Biochemist: The target is an Asp23/Gls24 family envelope stress response protein from Fervidobacterium, possibly just one domain of it: MKFQGTCGEIEVTEKALKKIVYYALTELSDRLNVAAKNWLQKVLNVFSSEESNVVINEDEASITVDLYVAIGYGINIPETFAMLKEKIIESFKKHLALENVEVNMHVTEVK

The starting design is an 80-residue minibinder: SPSERVVAFRMKKEAVNNDVVMRLKKLGKKLGLRLEFSFQGDVVVVVVGRDESSSDEALRRIAEAIRKADPTAELVEVDN

Predicted structure:
């Protein structure tokens, strides 16, 4: 994905985008963790060399972030989604001035 | 097992609280089904994974439970 910077156009790799997402996730580690394995990714035949717990799809003016997570037992799931979404959207706005960000939280396990 | 068989239901977000998630996952486990809850804006997409050993009755029972929680729930296509 490419952005305008102080010295012109800046290109941001998918790996860098994932790091922004992972950083936001650390602030919610008391409620959720990325899933170590995702049965749905296996069912849908996702063939990356490693299972990806963070999937980023880029469109011309927007980003969709799909997160595969395990939620702690007793944690309020809808509230956690709202917090996760806010953190990720804030991070993309702050670091990349990107405002068209959709966040999908896939709950694969409740511990 | 052939875990390729996946169906999905769209539910309103306000119909899906912790009790609903836990009840549906528990019922799914009892029926040999795997459930994933995908929170997307104002909706929740409930993805149901089944293998060849799972019966059509198991799917009907989980669909019934979903619609009991949200009568407007509808079957949706899952993108591959």
């Amino acid at each position: 994905m490419k952005f305008q910077g102080t010295c012109g156009e800046i290109e941001v790799t998918e790996k860098a985008l994932k790091k922004i997402v992972y950083y936001a996730l650390t602030e919610l580690s008391d409620r959720l963790n990325v899933a170590a394995k995702n049965w749905l990714q296996k069912v849908l035949n996702v063939f990356s060399s490693e299972e990806s717990n963070v999937v980023i799809n880029e469109d011309e003016a927007s980003i969709t972030v799909d997160l595969y997570v395990a939620i702690g037992y007793g944690i309020n799931i809808p509230e956690t989604f709202a917090m996760l979404k806010e953190k990720i959207i804030e991070s993309f706005k702050k670091h990349l001035a990107l405002e068209n960000v959709e966040v999908n939280m896939h709950v694969t396990e409740v511990k | 097992s052939p875990s390729e068989r996946v169906v999905a239901f769209r539910m309103k977000k306000e119909a899906v609280n912790n009790d609903v998630v836990m009840r549906l996952k528990k019922l799914g486990k009892k029926l040999g089904l795997r459930l994933e809850f995908s929170f997307q804006g104002d909706v929740v997409v409930v993805v149901v994974g089944r293998d060849e050993s799972s019966s059509d009755e198991a799917l009907r029972r989980i669909a019934e439970a979903i619609r009991k929680a949200d009568p407007t729930a509808e079957l949706v296509e899952v993108d591959n």

Where do they meet?

Structural biologist: The binder's second strand pairs with the target's strand at Met105 and Val107, while its first helix lies against the target's Tyr73, Ile77 and Val110. Other binder residues reach the target's Trp39, Leu40 and Val43. All structures and binding outcomes here are computed, and none has been measured. Each round is compared with the parent sequence, the best design so far.

Biochemist: Should I worry about what V21D does to binding?

Structural biologist: Yes, binding is predicted to worsen sharply. Val21, in the binder's first helix, rests against the target's Ile77, and the variant cannot be placed reliably. A charge probably fares badly beside that hydrocarbon side chain.

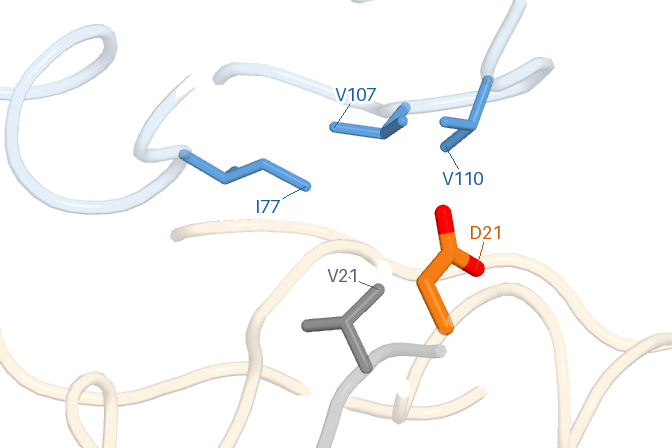
V21D near the target's Ile77, Val107 and Val110, with the old side chain gray, the new one orange and target residues blue. Throughout, dashed lines are the polar contacts of just the one model drawn; a bond that most other predictions lack is treated as absent in the text.

Biochemist: Is E4A worth synthesizing for tighter binding?

Structural biologist: Probably not; predicted binding looks unchanged. The binder's loop residue Glu4 only grazes the target's Val43, and alanine makes no lasting contact, so little seems to be lost.

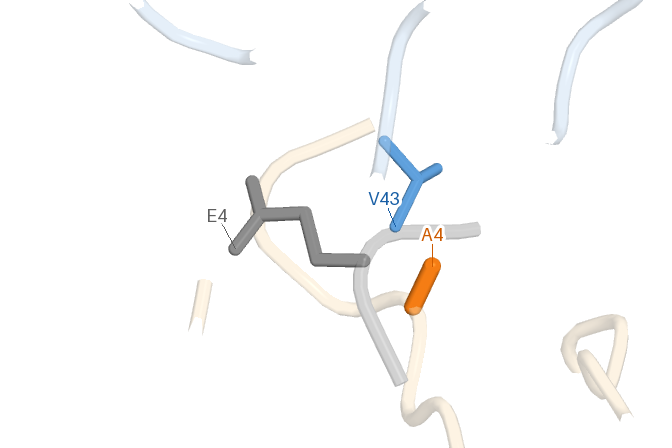
E4A beside the target's Val43.

Biochemist: In deciding what to keep, should we expect N18I/F37W to bind worse than the parent sequence?

Structural biologist: Yes, it is predicted to be worse. The binder's helical Asn18 hydrogen-bonds to the backbone of the target's Ile75 and Ile77, which isoleucine's side chain cannot do. Phe37, on the binder's second strand, pairs through its backbone with the target's Val107. The variant's placement is uncertain, and either substitution could be responsible.

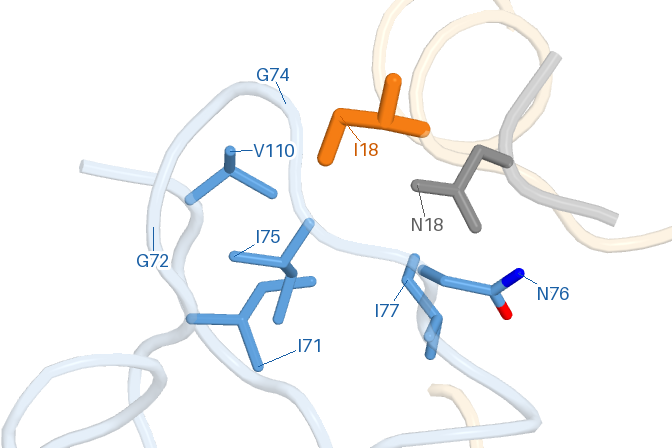
N18I near the target's Gly74, Ile75, Asn76 and Ile77.

Biochemist: F39D: good idea or bad?

Structural biologist: Bad idea; predicted affinity drops steeply. Phe39, on the binder's second strand, nestles among the target's Ile77, Pro78, Phe81, Met105 and Val107, and shares a backbone hydrogen bond with Met105. No trustworthy complex emerges with aspartate, presumably because burying a carboxylate in that nonpolar pocket is costly.

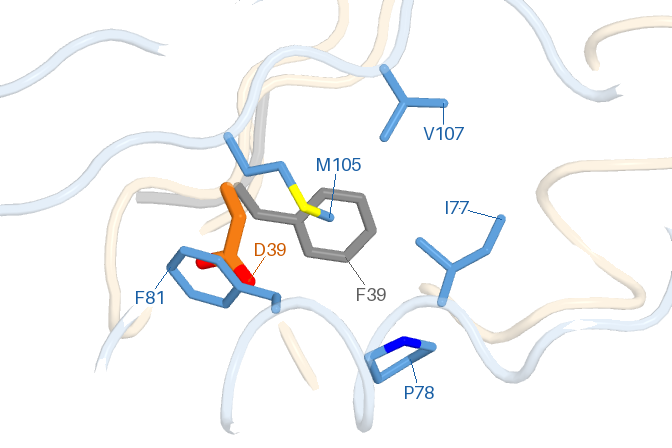
F39D laid onto the earlier pose, among the target's Ile77, Pro78, Phe81, Met105 and Val107.

Biochemist: Tell me whether F39M/V48L binds better or worse.

Structural biologist: Much worse, by prediction. Methionine replaces the ring in that pocket, while leucine enlarges a residue on the binder's third strand that only brushes the target's Trp39. The binding geometry is unresolved, and this round cannot separate the two effects.

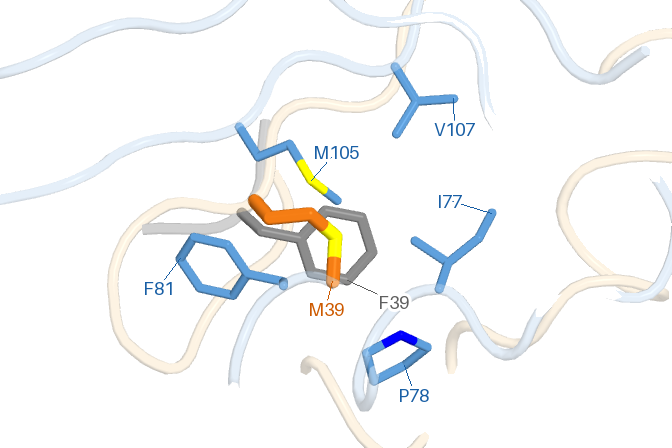
F39M among the target's Ile77, Pro78, Phe81, Met105 and Val107.

Biochemist: Is V48T any cause for concern?

Structural biologist: Yes, modelled binding falls sharply, and the binder finds no dependable position. Val48's marginal contact with the target's Trp39 doesn't explain that. Threonine has a similar shape but adds a hydroxyl, which might disturb the binder's own packing.

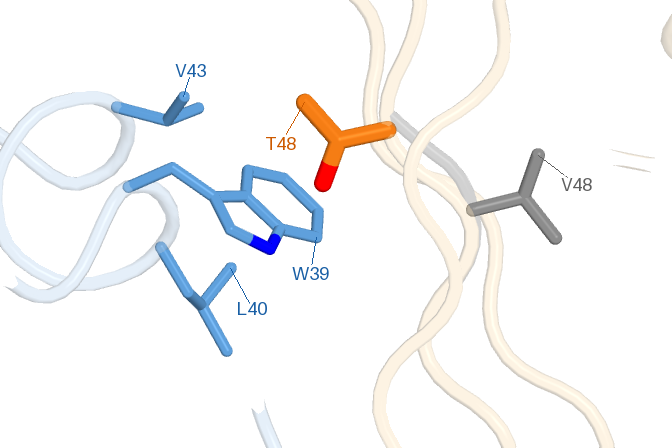
V48T laid onto the earlier pose, near the target's Trp39, Leu40 and Val43.

Biochemist: Would F39A be worth making?

Structural biologist: No, it is expected to bind far worse, and its docking is uncertain. Alanine is nonpolar, but its methyl group would leave most of the space between the target's Ile77, Phe81 and Met105 empty.

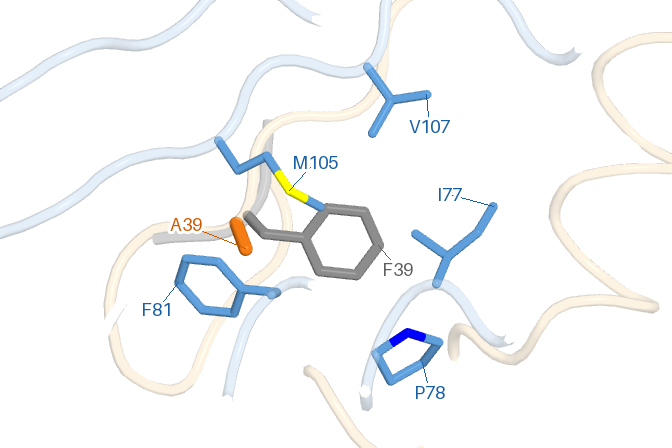
F39A laid onto the earlier pose, facing the target's Ile77, Phe81 and Met105.

Biochemist: Should F39M alone bind worse than the parent sequence?

Structural biologist: Yes, worse in the prediction, though less severely than with V48L, suggesting that leucine adds harm. Again the placement is unreliable. Methionine probably replaces only part of the ring's nonpolar contact.

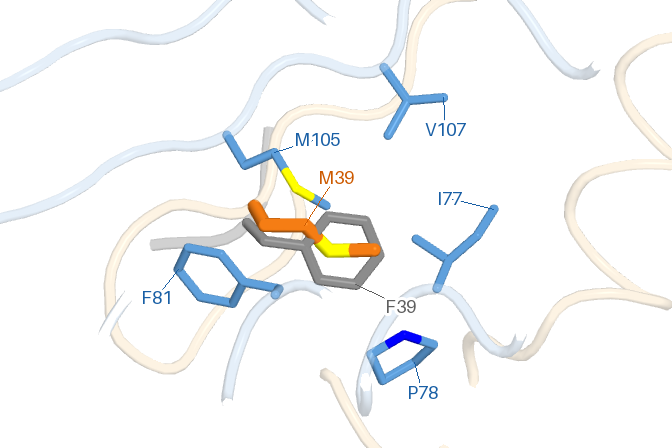
F39M alone, near the target's Ile77, Phe81 and Met105.

Biochemist: Is F39K a good or bad idea?

Structural biologist: Bad; computed binding drops heavily, with no credible arrangement of the complex. Lysine brings a charged tip to the pocket that held phenylalanine, which apparently tolerates positive charge no better than negative.

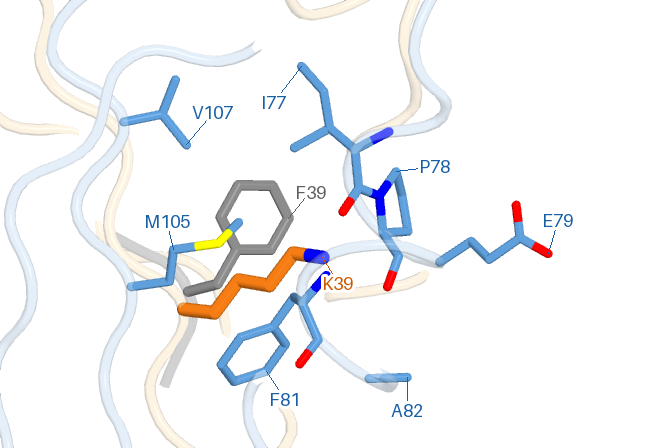
F39K laid onto the earlier pose, near the target's Ile77, Pro78, Phe81 and Met105.

Biochemist: Does K13P leave binding better or worse?

Structural biologist: Better, as predicted, so it enters the parent sequence. Lys13, in a binder loop, has no persistent target contact, whereas proline sits against the target's Pro78. The binder's Asn18 also shifts, leaving the target's Ile77, hydrogen-bonding to the Gly74 backbone and touching Val110. Proline may help both by adding nonpolar contact and by stiffening the loop.

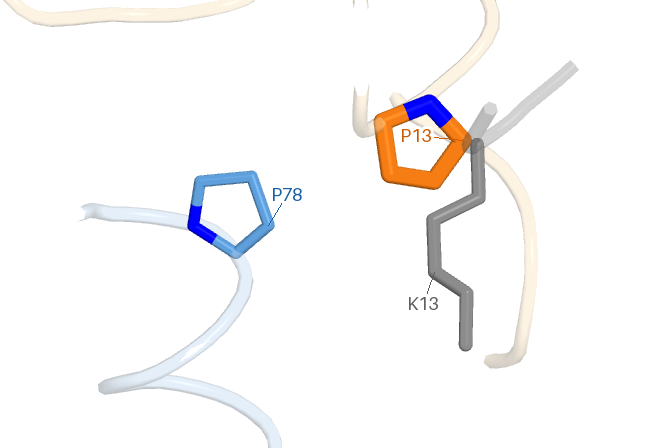
K13P beside the target's Pro78.

Biochemist: Should M22F worry me?

Structural biologist: Yes, binding is predicted to weaken. Met22, in the binder's first helix, lies against the target's Tyr73 and Val110, and phenylalanine holds neither. The binder's Pro13 loses Pro78, and its Asn18 loses the bond to Gly74 and returns to Ile77. Perhaps the rigid ring cannot settle where a flexible chain does.

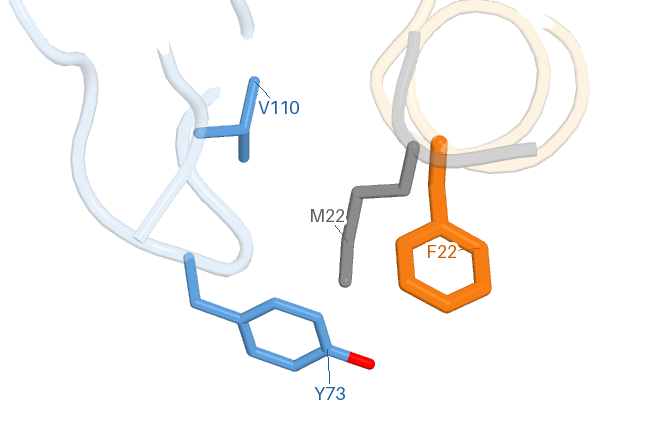
M22F near the target's Tyr73 and Val110.

Biochemist: Does E4F merit synthesis?

Structural biologist: No, the model has it binding worse. The binder's Glu4 has no stable target contact in this parent sequence, and phenylalanine gains one with the target's Val43. The contacts don't explain the decline, but they show that an added contact need not help.

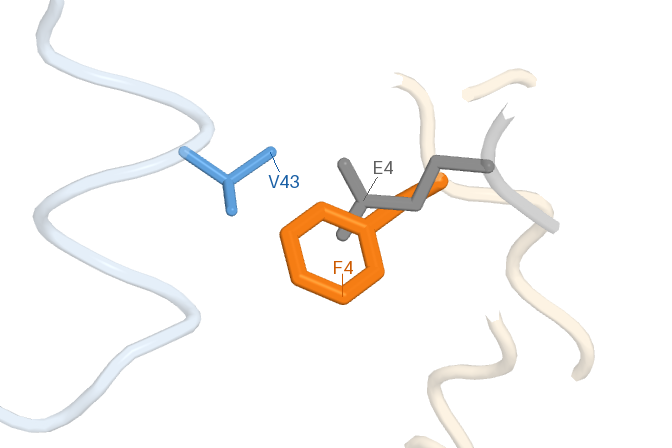
E4F beside the target's Val43.

Biochemist: Would R34F/V47T bind worse than what we are keeping?

Structural biologist: No, it is predicted to bind better, and both substitutions carry forward. On the binder's second strand, Arg34 touches the target's Trp39, while phenylalanine reaches both Trp39 and Leu40. On its third strand, threonine retains valine's contact with Leu40. An aromatic ring plausibly suits that nonpolar patch, but neither substitution is tested alone, so neither can take the credit.

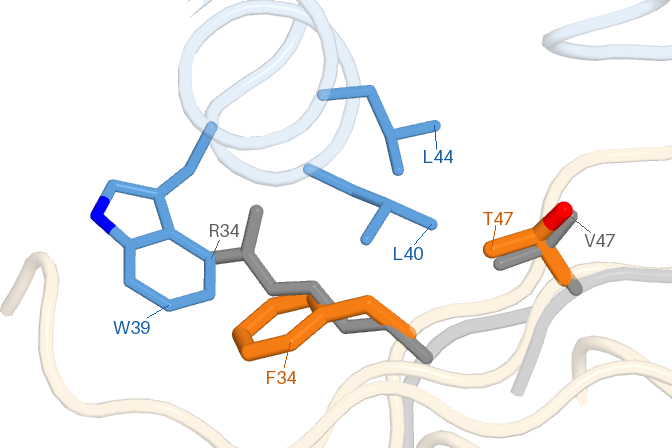
R34F/V47T near the target's Trp39, Leu40 and Leu44.

Biochemist: Good idea or bad, F39Y?

Structural biologist: Bad; predicted affinity falls. Tyrosine keeps the backbone bond and most pocket contacts but loses the target's Pro78. The binder's Asn18 lets go of Gly74 and Val110, and new contacts elsewhere with the target's Leu40, Ile77 and Thr108 apparently don't compensate. The hydroxyl may crowd the pocket and nudge the binder aside.

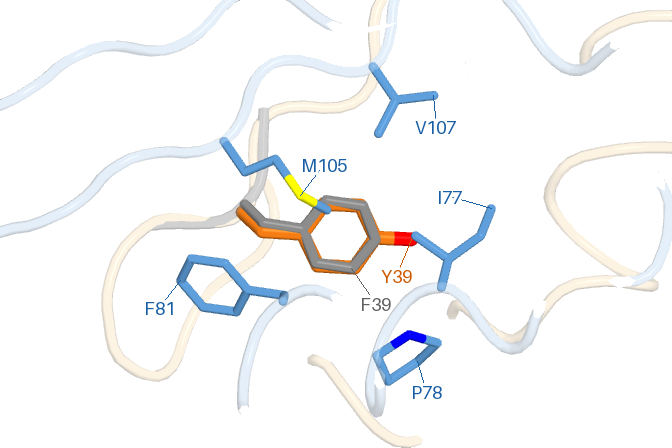
F39Y among the target's Ile77, Pro78, Phe81, Met105 and Val107.

Biochemist: Tell me which way S1F moves binding.

Structural biologist: Toward weaker predicted binding. Neither serine nor phenylalanine at the binder's N-terminus stays in contact with the target, so the interface offers no explanation.

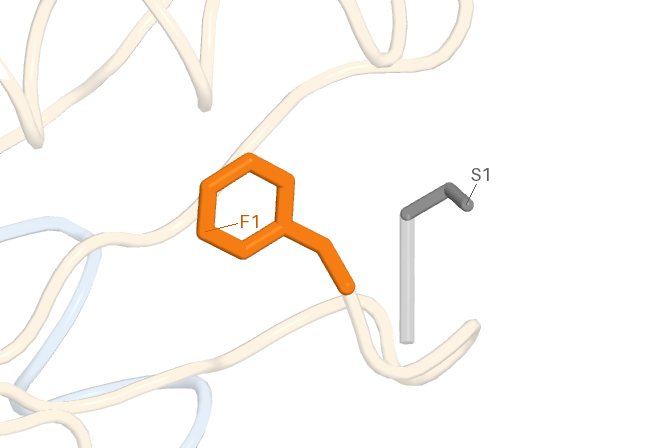
S1F with the old binder laid onto the new pose and no target residue close enough to draw.

Biochemist: Need I worry about E36L?

Structural biologist: No, it is predicted to enhance binding, and it joins the parent sequence. Glu36, on the binder's second strand, hydrogen-bonds to the target's Gln41 and touches His106. Leucine gives up Gln41, keeps His106 and adds Val43, Phe47, Tyr68 and Thr108. The binder's Lys25 now reaches the target's Thr108 and Glu109, and its Phe34 reaches Val46, although its Thr47 leaves Leu40. Leucine probably lets these largely nonpolar surfaces close together without burying a charge.

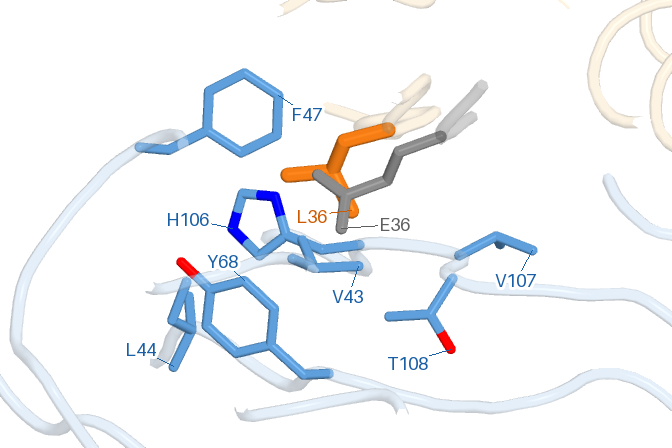
E36L among the target's Val43, Phe47, Tyr68, His106 and Thr108.

Biochemist: Is F37L worth making for higher affinity?

Structural biologist: No, it is expected to bind far worse. The backbone bond to the target's Val107 survives, but the binder's Asn18 loses the target's Tyr73 and its Phe34 loses Val46. Since position 37 meets the target through its backbone, the phenyl ring may matter by supporting the binder's own shape.

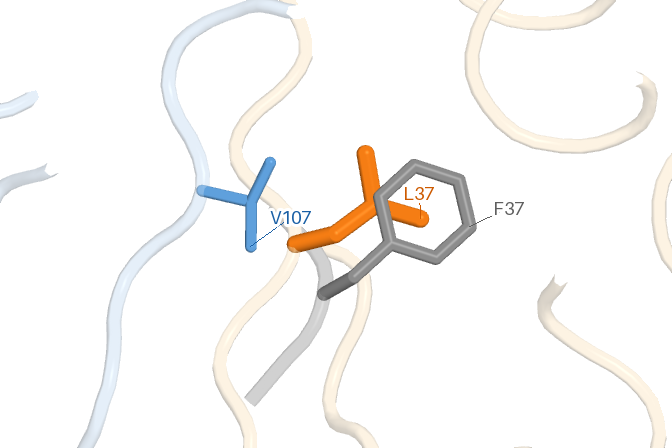
F37L beside the target's Val107.

Biochemist: On the current parent sequence, should F39M make binding worse?

Structural biologist: Yes, it is again predicted to be worse. Methionine keeps the backbone bond and touches the target's Ile77, Phe81 and Met105, but misses Pro78 and Val107. That supports the idea that it fills the pocket incompletely.

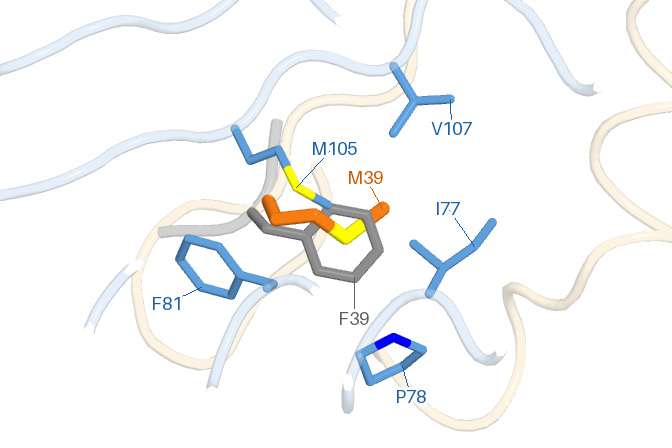
F39M near the target's Ile77, Pro78, Phe81, Met105 and Val107.

Biochemist: And S38K, good idea or bad?

Structural biologist: Bad; modelled binding drops. Ser38, on the binder's pairing strand, hydrogen-bonds to the target's His106. Lysine touches His106 and Asn104 without making that bond, and the binder's Phe34 loses the target's Val46. The short hydroxyl side chain seems the better partner for this histidine.

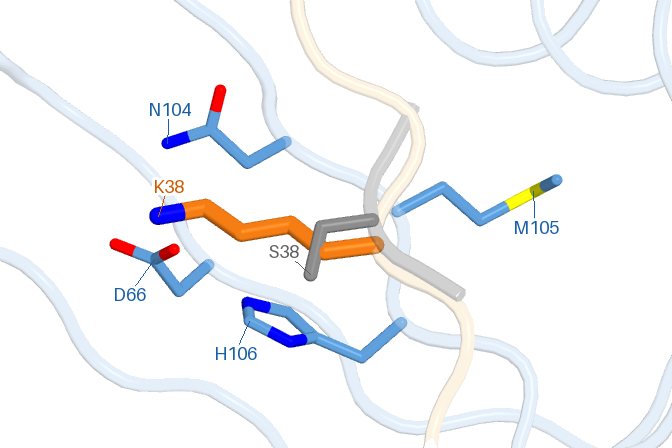
S38K near the target's Asp66, Asn104 and His106.

Biochemist: Which design comes out best overall?

Structural biologist: K13P/R34F/E36L/V47T, which has a confidently modelled interface and is predicted to bind far better than the starting design: SPSERVVAFRMKPEAVNNDVVMRLKKLGKKLGLFLLFSFQGDVVVVTVGRDESSSDEALRRIAEAIRKADPTAELVEVDN

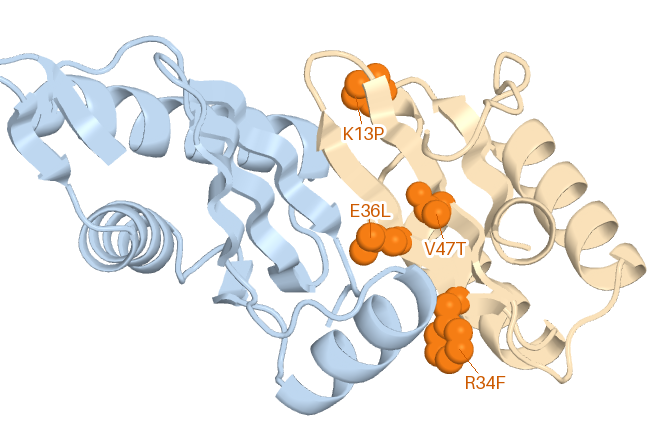
The whole final complex, with the target pale blue, the binder pale orange and side chains that differ from the start as orange spheres.

Biochemist: So what does this target want from a binder?

Structural biologist: The predictions favor a strand that pairs with the target's Met105 and Val107 and carries specific side chains. Binder position 39 prefers phenylalanine, filling the pocket lined by Ile77, Pro78 and Phe81. Position 38 prefers serine, bonding to His106, and position 36 prefers leucine, meeting Val43, Phe47 and Tyr68. The binder's Phe34 and Thr47, supported only as a pair, end up against the target's Lys42 and Val46, and its Phe47, respectively.

Away from that strand, the models favor the binder's Pro13 against Pro78, nonpolar Val21 and flexible Met22 by Val110, and they show Asn18 bonding to the Gly74 and Ile75 backbone. The binder's Phe37 and Val48 look worth preserving, perhaps for its own fold. The predictions argue against charge at binder positions 21 and 39, a smaller or hydroxyl-bearing side chain at 39, lysine at 38, and phenylalanine at 1, 4 or 22.